Client: The target is the glycerol operon regulatory protein from Micrococcaceae: MTEPRRSSVQSVERALALIEVVASRGGAATLSELSSVTDLPAATVHRLLRTLITSGYLVQMQDRRYGLSDKLVPIGDAAARRNRL

The starting antibody Fv, numbered sequentially along each chain, is: VH: QVQLQESGPGLVKPSETLSLTCTVSGGSLSDYRWSWIRQPPGKGLEWIGYINYDEVARYNPSLKSRVTISVDTAKNQFSLNLNSVTAADTAVYYCAREPNPLLLASGEESGMDVWGQGTPVTVSS VL: DIVMTQSPLSLPVTPGEPASMSCRSSQSLLGYFGLNWLDWYLQKPGQSPQLLIYLGSNRASGVSDRFSGSGSGTNFTLKISRVEAEDVGVYYCMQSVQRPFTFGPGTKVDIK

Modelled complex:
């Protein structure tokens, strides 16, 4: 099998970039802001956001922003505890 | 090895459209921003804009009403159109490649790492 | 727009000696991922620009270790530990933290 394609890895990279952008903007961002910063089409961003919400990494907020989920707190705590060992 | 080459007319009349093409060889258009930069004679560099494989384009607001950047994935090319040119648009025009820094894989370079040789364009009657 | 300034605008050098130049921005270039979105380019006479340093301090592939970048936020420095004749040209800094991306006016390095 010789499929040196980045497209399958690409969707993971794009999803992680969305989390990082939301974090960089104070923990919340709109679809428009995310599309503008990442240079991804709005439909692509929306599809990735839907997956991130379903997986519990982002939440949809009342003001149409997308926010970081509380799921990330224990993940960050686990990473911090490893550094103390 | 990725190479970029600008092509197009070197002389354009005022009020007409400047059209340039950048041909990309030795690499894919995906995962990069494909940029146009210009340099007036004896002056510094001005970013014009870029386009990516998804056809998302971004432009310098100083040129936004006159500029269009497009990509032709079948020909592995991207292009610049600048409408209503004046003598102020006389410059050397460069195309360049830049990884999208928000989508970088670990260990990849950032910045405009490959440039074309540049093509001089004069706007004159 | 983020205004980029460079000093000195002209930098006469003697081969074998060190050289240093600065780049300042009107706003912080510290951006996403905690990185400084500042690149340095060299344009040798008659050539297109070439990337020297990206993200403030990382040397591009093939760039001599005589070049080093440092700084953070709004103030950045490019150093050449030992100038060679081939280092003549104009050095530009560019910010990519926000659009439009903007270049400094350049520092012209010449042999005196």
């Amino acid at each position: 099998m010789t499929e040196p394609r980045r497209s399958s890895v690409q969707s993971v990279e794009r999803a992680l970039a969305l989390i990082e952008v939301v974090a960089s903007r104070g923990g919340a961002a709109t679809l428009s802001e995310l599309s503008s910063v990442t240079d991804l089409p709005a439909a692509t961003v929306h599809r990735l956001l839907r997956t991130l919400i379903t997986s519990g990494y982002l939440v949809q907020m009342q003001d149409r922003r997308y926010g970081l989920s509380d799921k990330l707190v224990p993940i960050g705590d686990a990473a911090a505890r490893r550094n103390r060992l | 090895q990725v190479q970029l080459q600008e092509s197009g007319p070197g002389l354009v009349k005022p009020s007409e459209t400047l059209s340039l093409t950048c041909t990309v060889s030795g690499g894919s258009l995906s995962d990069y921003r494909w940029s146009w930069i210009r340099q007036p004679p004896g002056k510094g560099l001005e970013w014009i804009g870029y386009i990516n494989y998804d056809e998302v384009a971004r432009y310098n607001p100083s040129l936004k009403s006159r500029v269009t950047i497009s990509v032709d994935t079948a020909k592995n090319q991207f292009s610049l159109n600048l409408n209503s040119v004046t003598a102020a648009d006389t410059a050397v025009y460069y195309c360049a490649r830049e990884p999208n820094p928000l989508l970088l894989a670990s260990g990849e370079e950032s910045g405009m790492d490959v440039w074309g040789q540049g093509t001089p364009v004069t706007v004159s009657s | 727009d983020i205004v980029m300034t460079q000093s000195p605008l002209s930098l006469p050098v003697t081969p074998g000696e060190p050289a240093s130049m600065s780049c300042r921005s009107s706003q912080s270039l510290l951006g996403y991922f905690g990185l400084n979105w500042l690149d340095w380019y060299l344009q040798k006479p008659g050539q297109s620009p070439q990337l020297l340093i990206y993200l403030g301090s990382n040397r591009a592939s093939g760039v001599s270790d005589r070049f080093s970048g440092s700084g953070s936020g709004t103030n950045f420095t490019l150093k050449i530990s030992r100038v060679e004749a081939e280092d003549v040209g104009v050095y530009y800094c560019m910010q990519s933290v926000q659009r439009p991306f903007t270049f400094g006016p350049g520092t012209k390095v010449d042999i005196k």

Consultant: All structures and mutation effects here are computed predictions, not measurements.

Client: What happens with L to D at position 103 in VH, plus Y to T at 32 and R to K at 99 in VL?

Consultant: This mutant is predicted to be very damaging. Originally, VH L103 grazes target E13, R14 and A17, VL Y32 rests against target S24 and V37, and VL R99 hydrogen-bonds to target S36 and salt-bridges D39. No reliable pose emerges afterwards, so the cause is unclear.

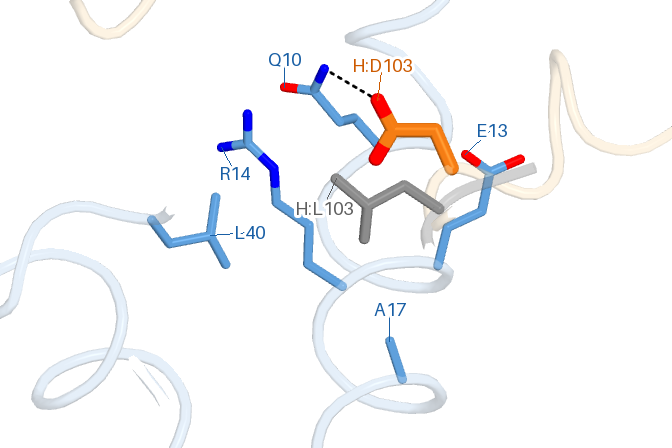
VH L to D at position 103 near target E13, R14 and A17, with the old side chain gray, the new orange and target residues blue. The close-ups each come from a single predicted structure, whose polar contacts are dashed; only those that persist from model to model count as bonds in the text.

Client: And R to Y at position 33, L to R at 103 and A to Y at 105 in VH, with Y to F at 32 in VL?

Consultant: Binding is predicted to weaken. The pose shifts: VH R103 pairs with target E13, VL F32 moves to target A17 and V21, and VH Y105 makes no lasting contact. VH Y33 hydrogen-bonds to target D39 but cannot replace arginine's salt bridge, a possible cost.

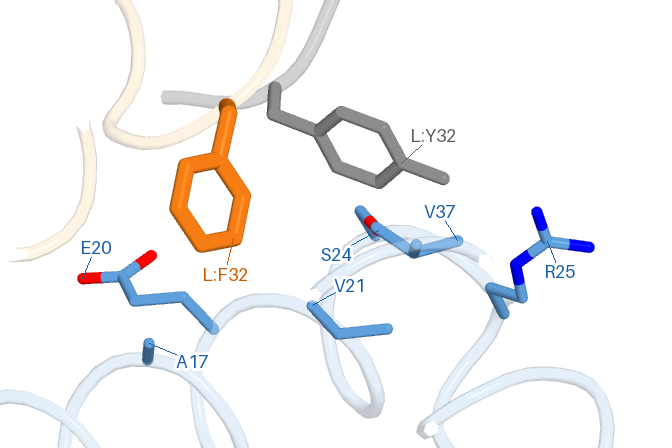
VL Y to F at position 32, with target A17, V21, S24 and V37.

Client: What about VH R to H at position 33, V to M at 56, R to S at 58 and L to E at 103?

Consultant: They are predicted to be severely harmful, leaving no dependable pose. VH R33 and R58 both salt-bridge target D39 beforehand, and VH V56 lies against it. Removing two positive partners of that aspartate plausibly hurts.

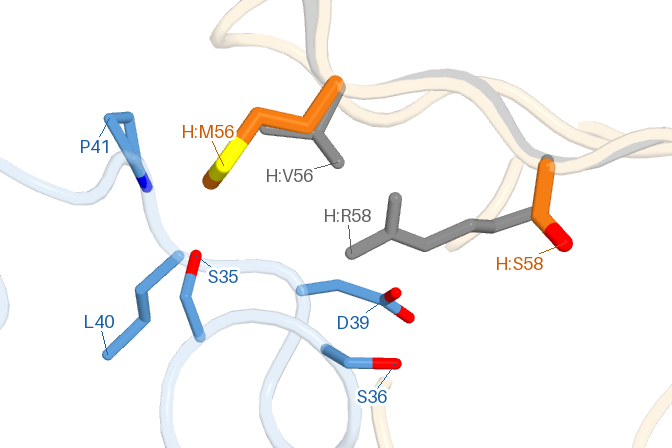
VH V to M at position 56 and R to S at 58, overlaid on the earlier pose near target S35, D39 and P41.

Client: Suppose VH takes R to E at position 33, D to Y at 54 and L to N at 102, and VL takes F to N at 33?

Consultant: Heavy damage is predicted, with no trustworthy pose. VH E33 might repel target D39. VH also gives up D54's salt bridge to target R14 and L102's nonpolar contact with target V37 and T38.

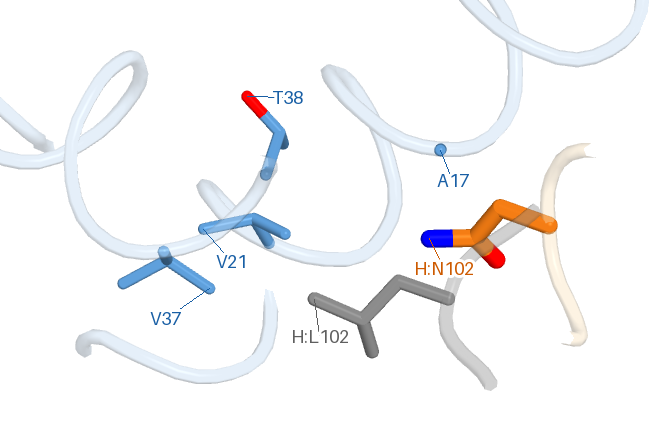
VH L to N at position 102, overlaid on the earlier pose near target V37 and T38.

Client: How about D to N at position 54, V to I at 56 and L to V at 102 in VH, again with VL F to N at 33?

Consultant: These are predicted to be tolerated, without gain, so the starting design stays. VH N54 loses the bridge to target R14, and VL N33 only brushes target E20, where phenylalanine packed. VH V102 keeps target V37 and T38, while VH I56 adds target L40, perhaps compensating.

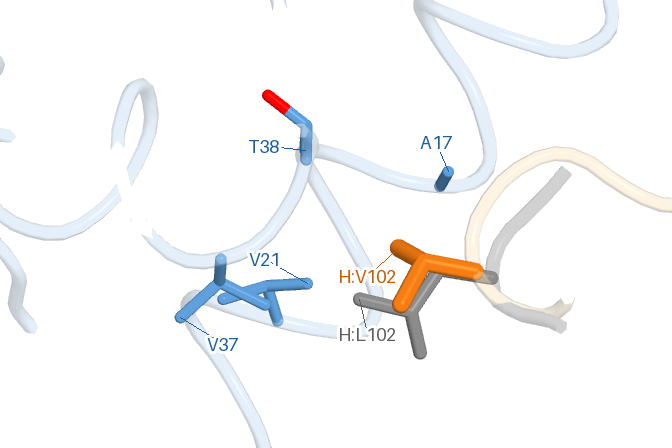
VH L to V at position 102 beside target V37 and T38.

Client: What of VH D to E at position 54 with VL F to Y at 33?

Consultant: The pair is predicted to be advantageous, and is carried forward as the best design so far. VH E54 still bridges target R14 and touches P41, and VL Y33 still lies against target E20. Glutamate's longer reach may suit the bridge, but these unchanged contacts don't explain the gain.

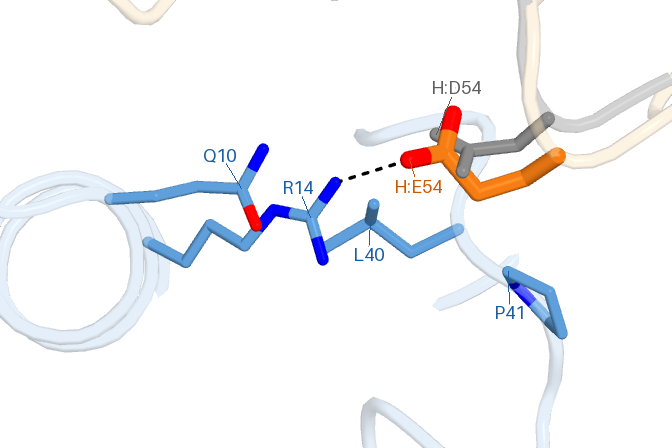
VH D to E at position 54 beside target R14 and P41.

Client: From there, VH Y to V at position 32 and Y to R at 50?

Consultant: That is predicted to be harmful. Neither residue at VH 32 holds the target. VH R50 replaces tyrosine's hydrogen bond and packing on target D39 with a salt bridge, and the pose shifts, bringing VH D31 near like-charged target E13. With three binder arginines already on that aspartate, a fourth may be excessive.

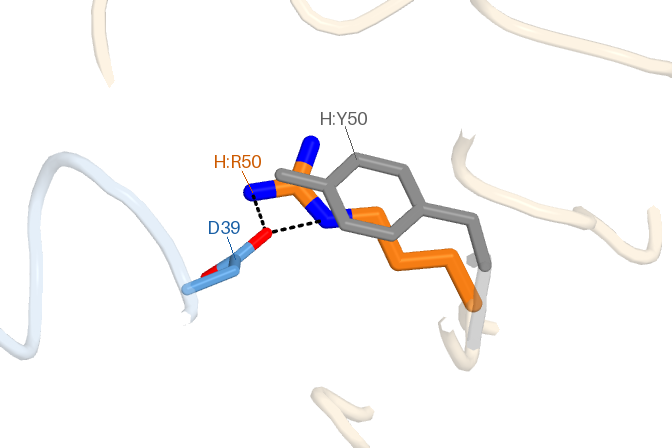
VH Y to R at position 50 beside target D39.

Client: And VH R to E at position 33, L to M at 102, L to F at 103 and S to G at 106?

Consultant: The mutant is predicted to weaken binding sharply, and has no reliable pose. The VH leucines previously touch target V37, T38 and E13, but the charge reversal facing target D39 is again a suspect.

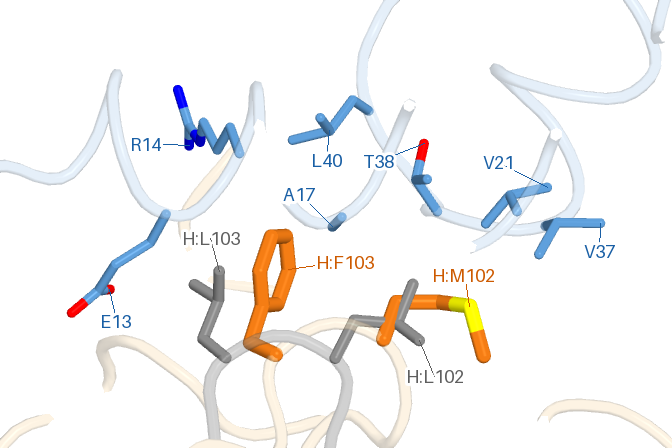
VH L to M at position 102 and L to F at 103, with target E13, V37 and T38.

Client: What about VH D to G at position 31, Y to I at 50, E to W at 54 and R to P at 58?

Consultant: The set is predicted to be highly damaging, and no pose is convincing. It strips the side chains that salt-bridge target R6, R14 and D39, along with the tyrosine hydroxyl on D39. Their separate costs are unknown.

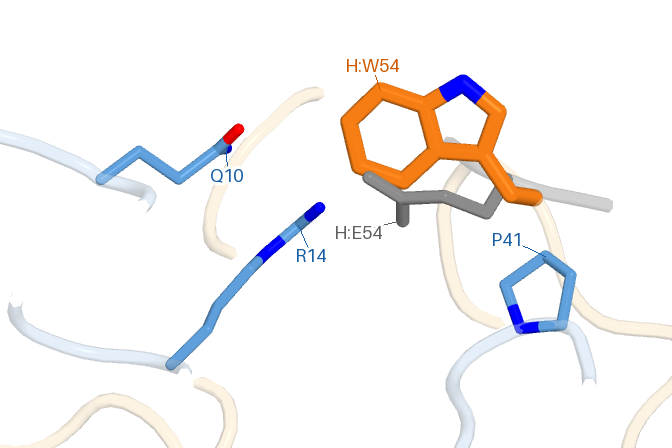
VH E to W at position 54, overlaid on the earlier pose near target R14 and P41.

Client: How do VH Y to M at position 50 and D to S at 113 fare?

Consultant: They are predicted to weaken binding. VH M50 hardly reaches target D39, where tyrosine both packed and hydrogen-bonded. VH 113 has no lasting target contact either way, so the lost tyrosine is the likelier cause.

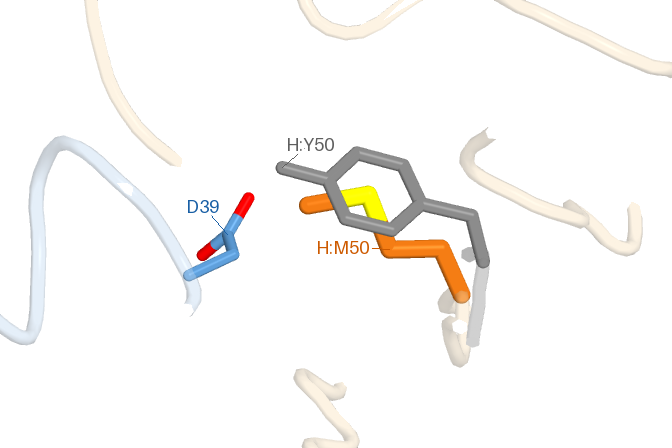
VH Y to M at position 50 beside target D39.

Client: And VH D to L at position 31 and D to S at 113, with VL R to S at 99?

Consultant: Serious harm is predicted, without a dependable pose. Leucine cannot reproduce VH D31's polar bonds to target R6 and Q10, and serine lacks the length and charge that let VL R99 hold target S36 and D39.

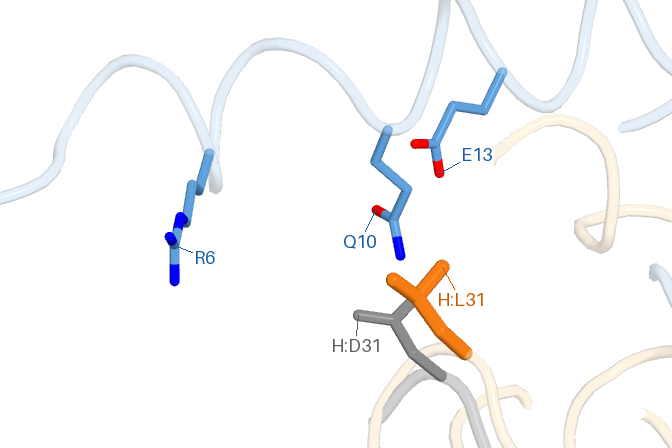
VH D to L at position 31 near target R6, Q10 and E13.

Client: What about VH V to L at position 56, with VL Y to H at 32 and Y to K at 33?

Consultant: These are predicted to be very damaging. VH L56 adds target L40, but VL H32 loses tyrosine's hydrogen bond to target R25 and most of its packing, and VL K33 only skims target E20. A looser VL grip on this helix may be responsible.

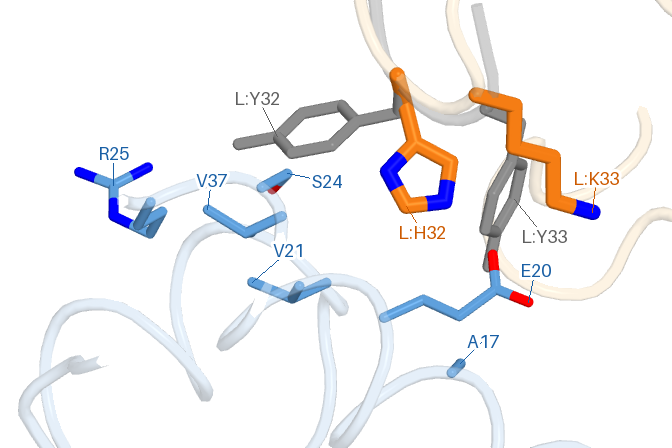
VL Y to H at position 32 and Y to K at 33, with target E20, S24, R25 and V37.

Client: Suppose VH takes L to I at positions 102 and 103 and S to H at 106, and VL takes W to M at 37?

Consultant: This is predicted to be helpful, and becomes the best design so far. VH I102 keeps target V37 and T38, while VH 103 moves from target E13 to R14, T38 and L40. VH 106 and VL 37 make no lasting target contact. A better nonpolar fit may contribute, though no mutation is isolated.

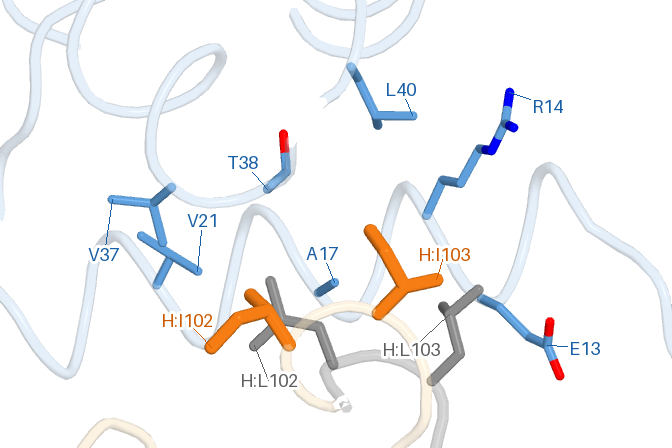
VH L to I at positions 102 and 103, with target R14, V37, T38 and L40.

Client: Then VH S to Y at position 30, R to T at 58 and R to T at 97, with VL R to Q at 99?

Consultant: Weaker binding is predicted. The pose shifts and VH Y30 gains target Q10, but VH 58 and VL 99 both lose hydrogen bonds to target S36 and salt bridges to D39, which probably outweighs it.

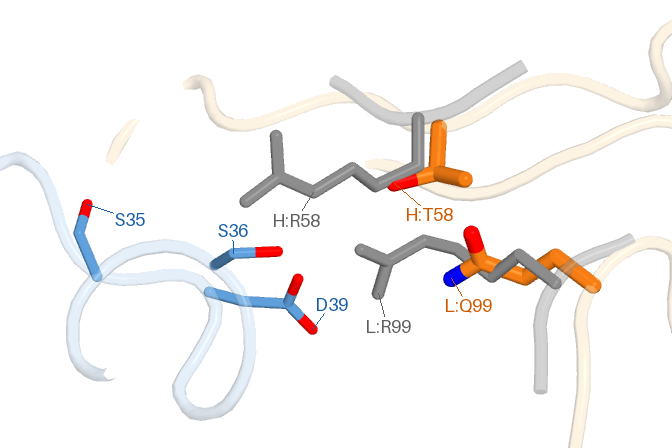
VH R to T at position 58 and VL R to Q at 99, with target S35, S36 and D39.

Client: And VH S to L at position 30, Y to H at 50 and N to G at 52, with VL Y to H at 32?

Consultant: The combination is predicted to be severely harmful, with no credible pose. Glycine cannot supply VH N52's hydrogen bond to the target D39 backbone. The smaller histidines may also fall short of target D39 and the patch around V21 and R25 that the tyrosines cover.

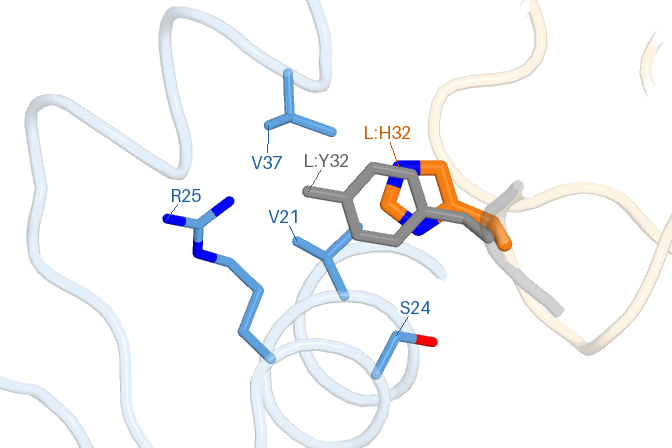
VL Y to H at position 32, overlaid on the earlier pose near target V21, S24, R25 and V37.

Client: What about VH N to P at position 100 and E to G at 108, with VL Y to R at 33?

Consultant: They are predicted to strengthen binding, giving a new best design so far. VL R33 turns simple packing on target E20 into a salt bridge. VH 100 loses its hydrogen bond to the target T38 backbone, and VH 108 stays uninvolved. As the pose shifts, VH P101 settles on target V37, T38 and D39, displacing VH I102. Charge pairing and loop reshaping could both contribute.

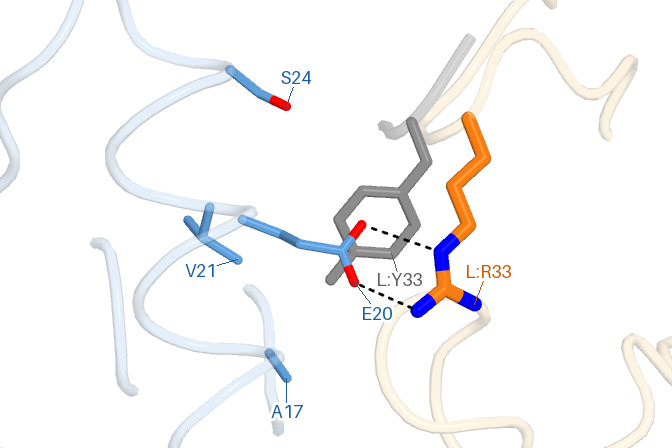
VL Y to R at position 33 beside target E20.

Client: And VH R to Y at position 33 with Y to F at 50?

Consultant: A large drop in binding is predicted, and no reliable pose remains. The mutations remove a charge and a hydroxyl that both engage target D39, suggesting that aromatic rings are poor substitutes for those bonds.

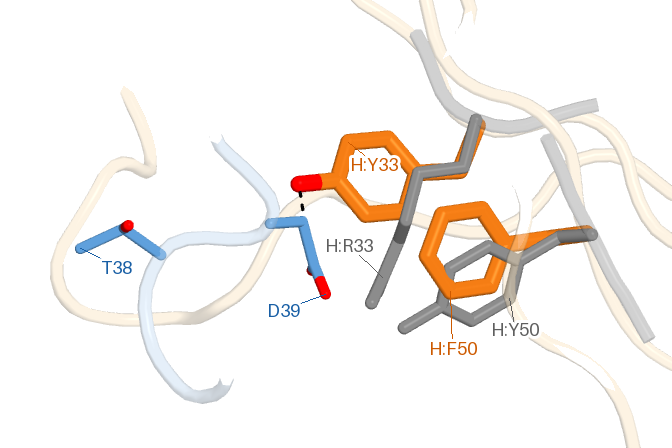
VH R to Y at position 33 and Y to F at 50 near target T38 and D39.

Client: How about VH N to H at position 52 and L to I at 104?

Consultant: The pair is predicted to be highly damaging. VH H52 leaves the target D39 backbone for Q10. VH 104 keeps target R14 and gains E13, but loses A17, T38 and L40. In the shifted pose, VH E55 takes over from E54 at target R14. Either altered shape might unseat the loops.

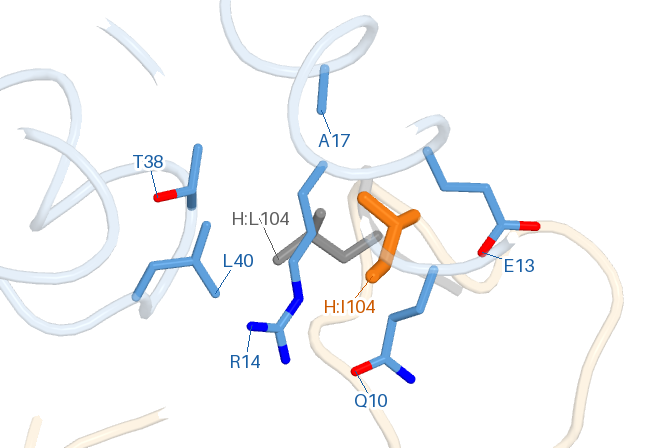
VH L to I at position 104, with target E13, R14, A17, T38 and L40.

Client: Which design is best overall?

Consultant: The one that introduces VH P100, VH G108 and VL R33, predicted to bind far better than the start: VH: QVQLQESGPGLVKPSETLSLTCTVSGGSLSDYRWSWIRQPPGKGLEWIGYINYEEVARYNPSLKSRVTISVDTAKNQFSLNLNSVTAADTAVYYCAREPPPIILAHGGESGMDVWGQGTPVTVSS VL: DIVMTQSPLSLPVTPGEPASMSCRSSQSLLGYRGLNMLDWYLQKPGQSPQLLIYLGSNRASGVSDRFSGSGSGTNFTLKISRVEAEDVGVYYCMQSVQRPFTFGPGTKVDIK

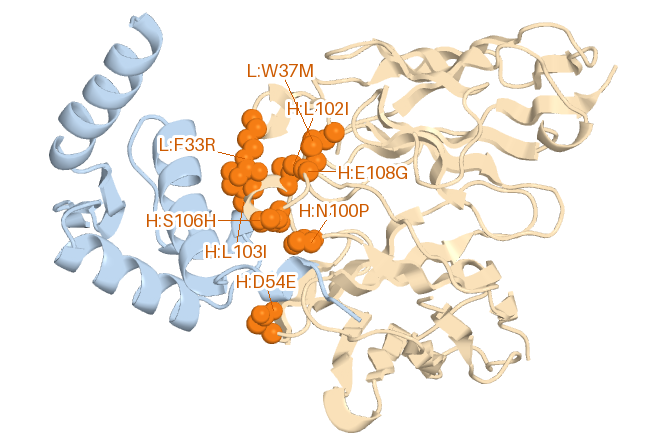
The final complex, with the target pale blue, the binder pale orange and side chains that differ from the start as orange spheres.

Client: What does this target want from a binder?

Consultant: The predictions favor surrounding target D39 with arginines at VH 33, VH 58 and VL 99, a tyrosine hydroxyl at VH 50 and an asparagine at VH 52 for its backbone. They favor nonpolar VH 56, 101, 103 and 104 against target A17, V21 and the stretch from V37 to P41, with VL Y32 covering target V21, S24 and V37.

At the edges, the favored design pairs VH E54 with target R14, VL R33 with target E20 and VH H106 with target E13. Mutations always come in groups, so individual roles remain inferences. The predictions argue against removing or reversing the charges around target D39, replacing VH Y50, shrinking VL Y32 or placing a charge at VH 103.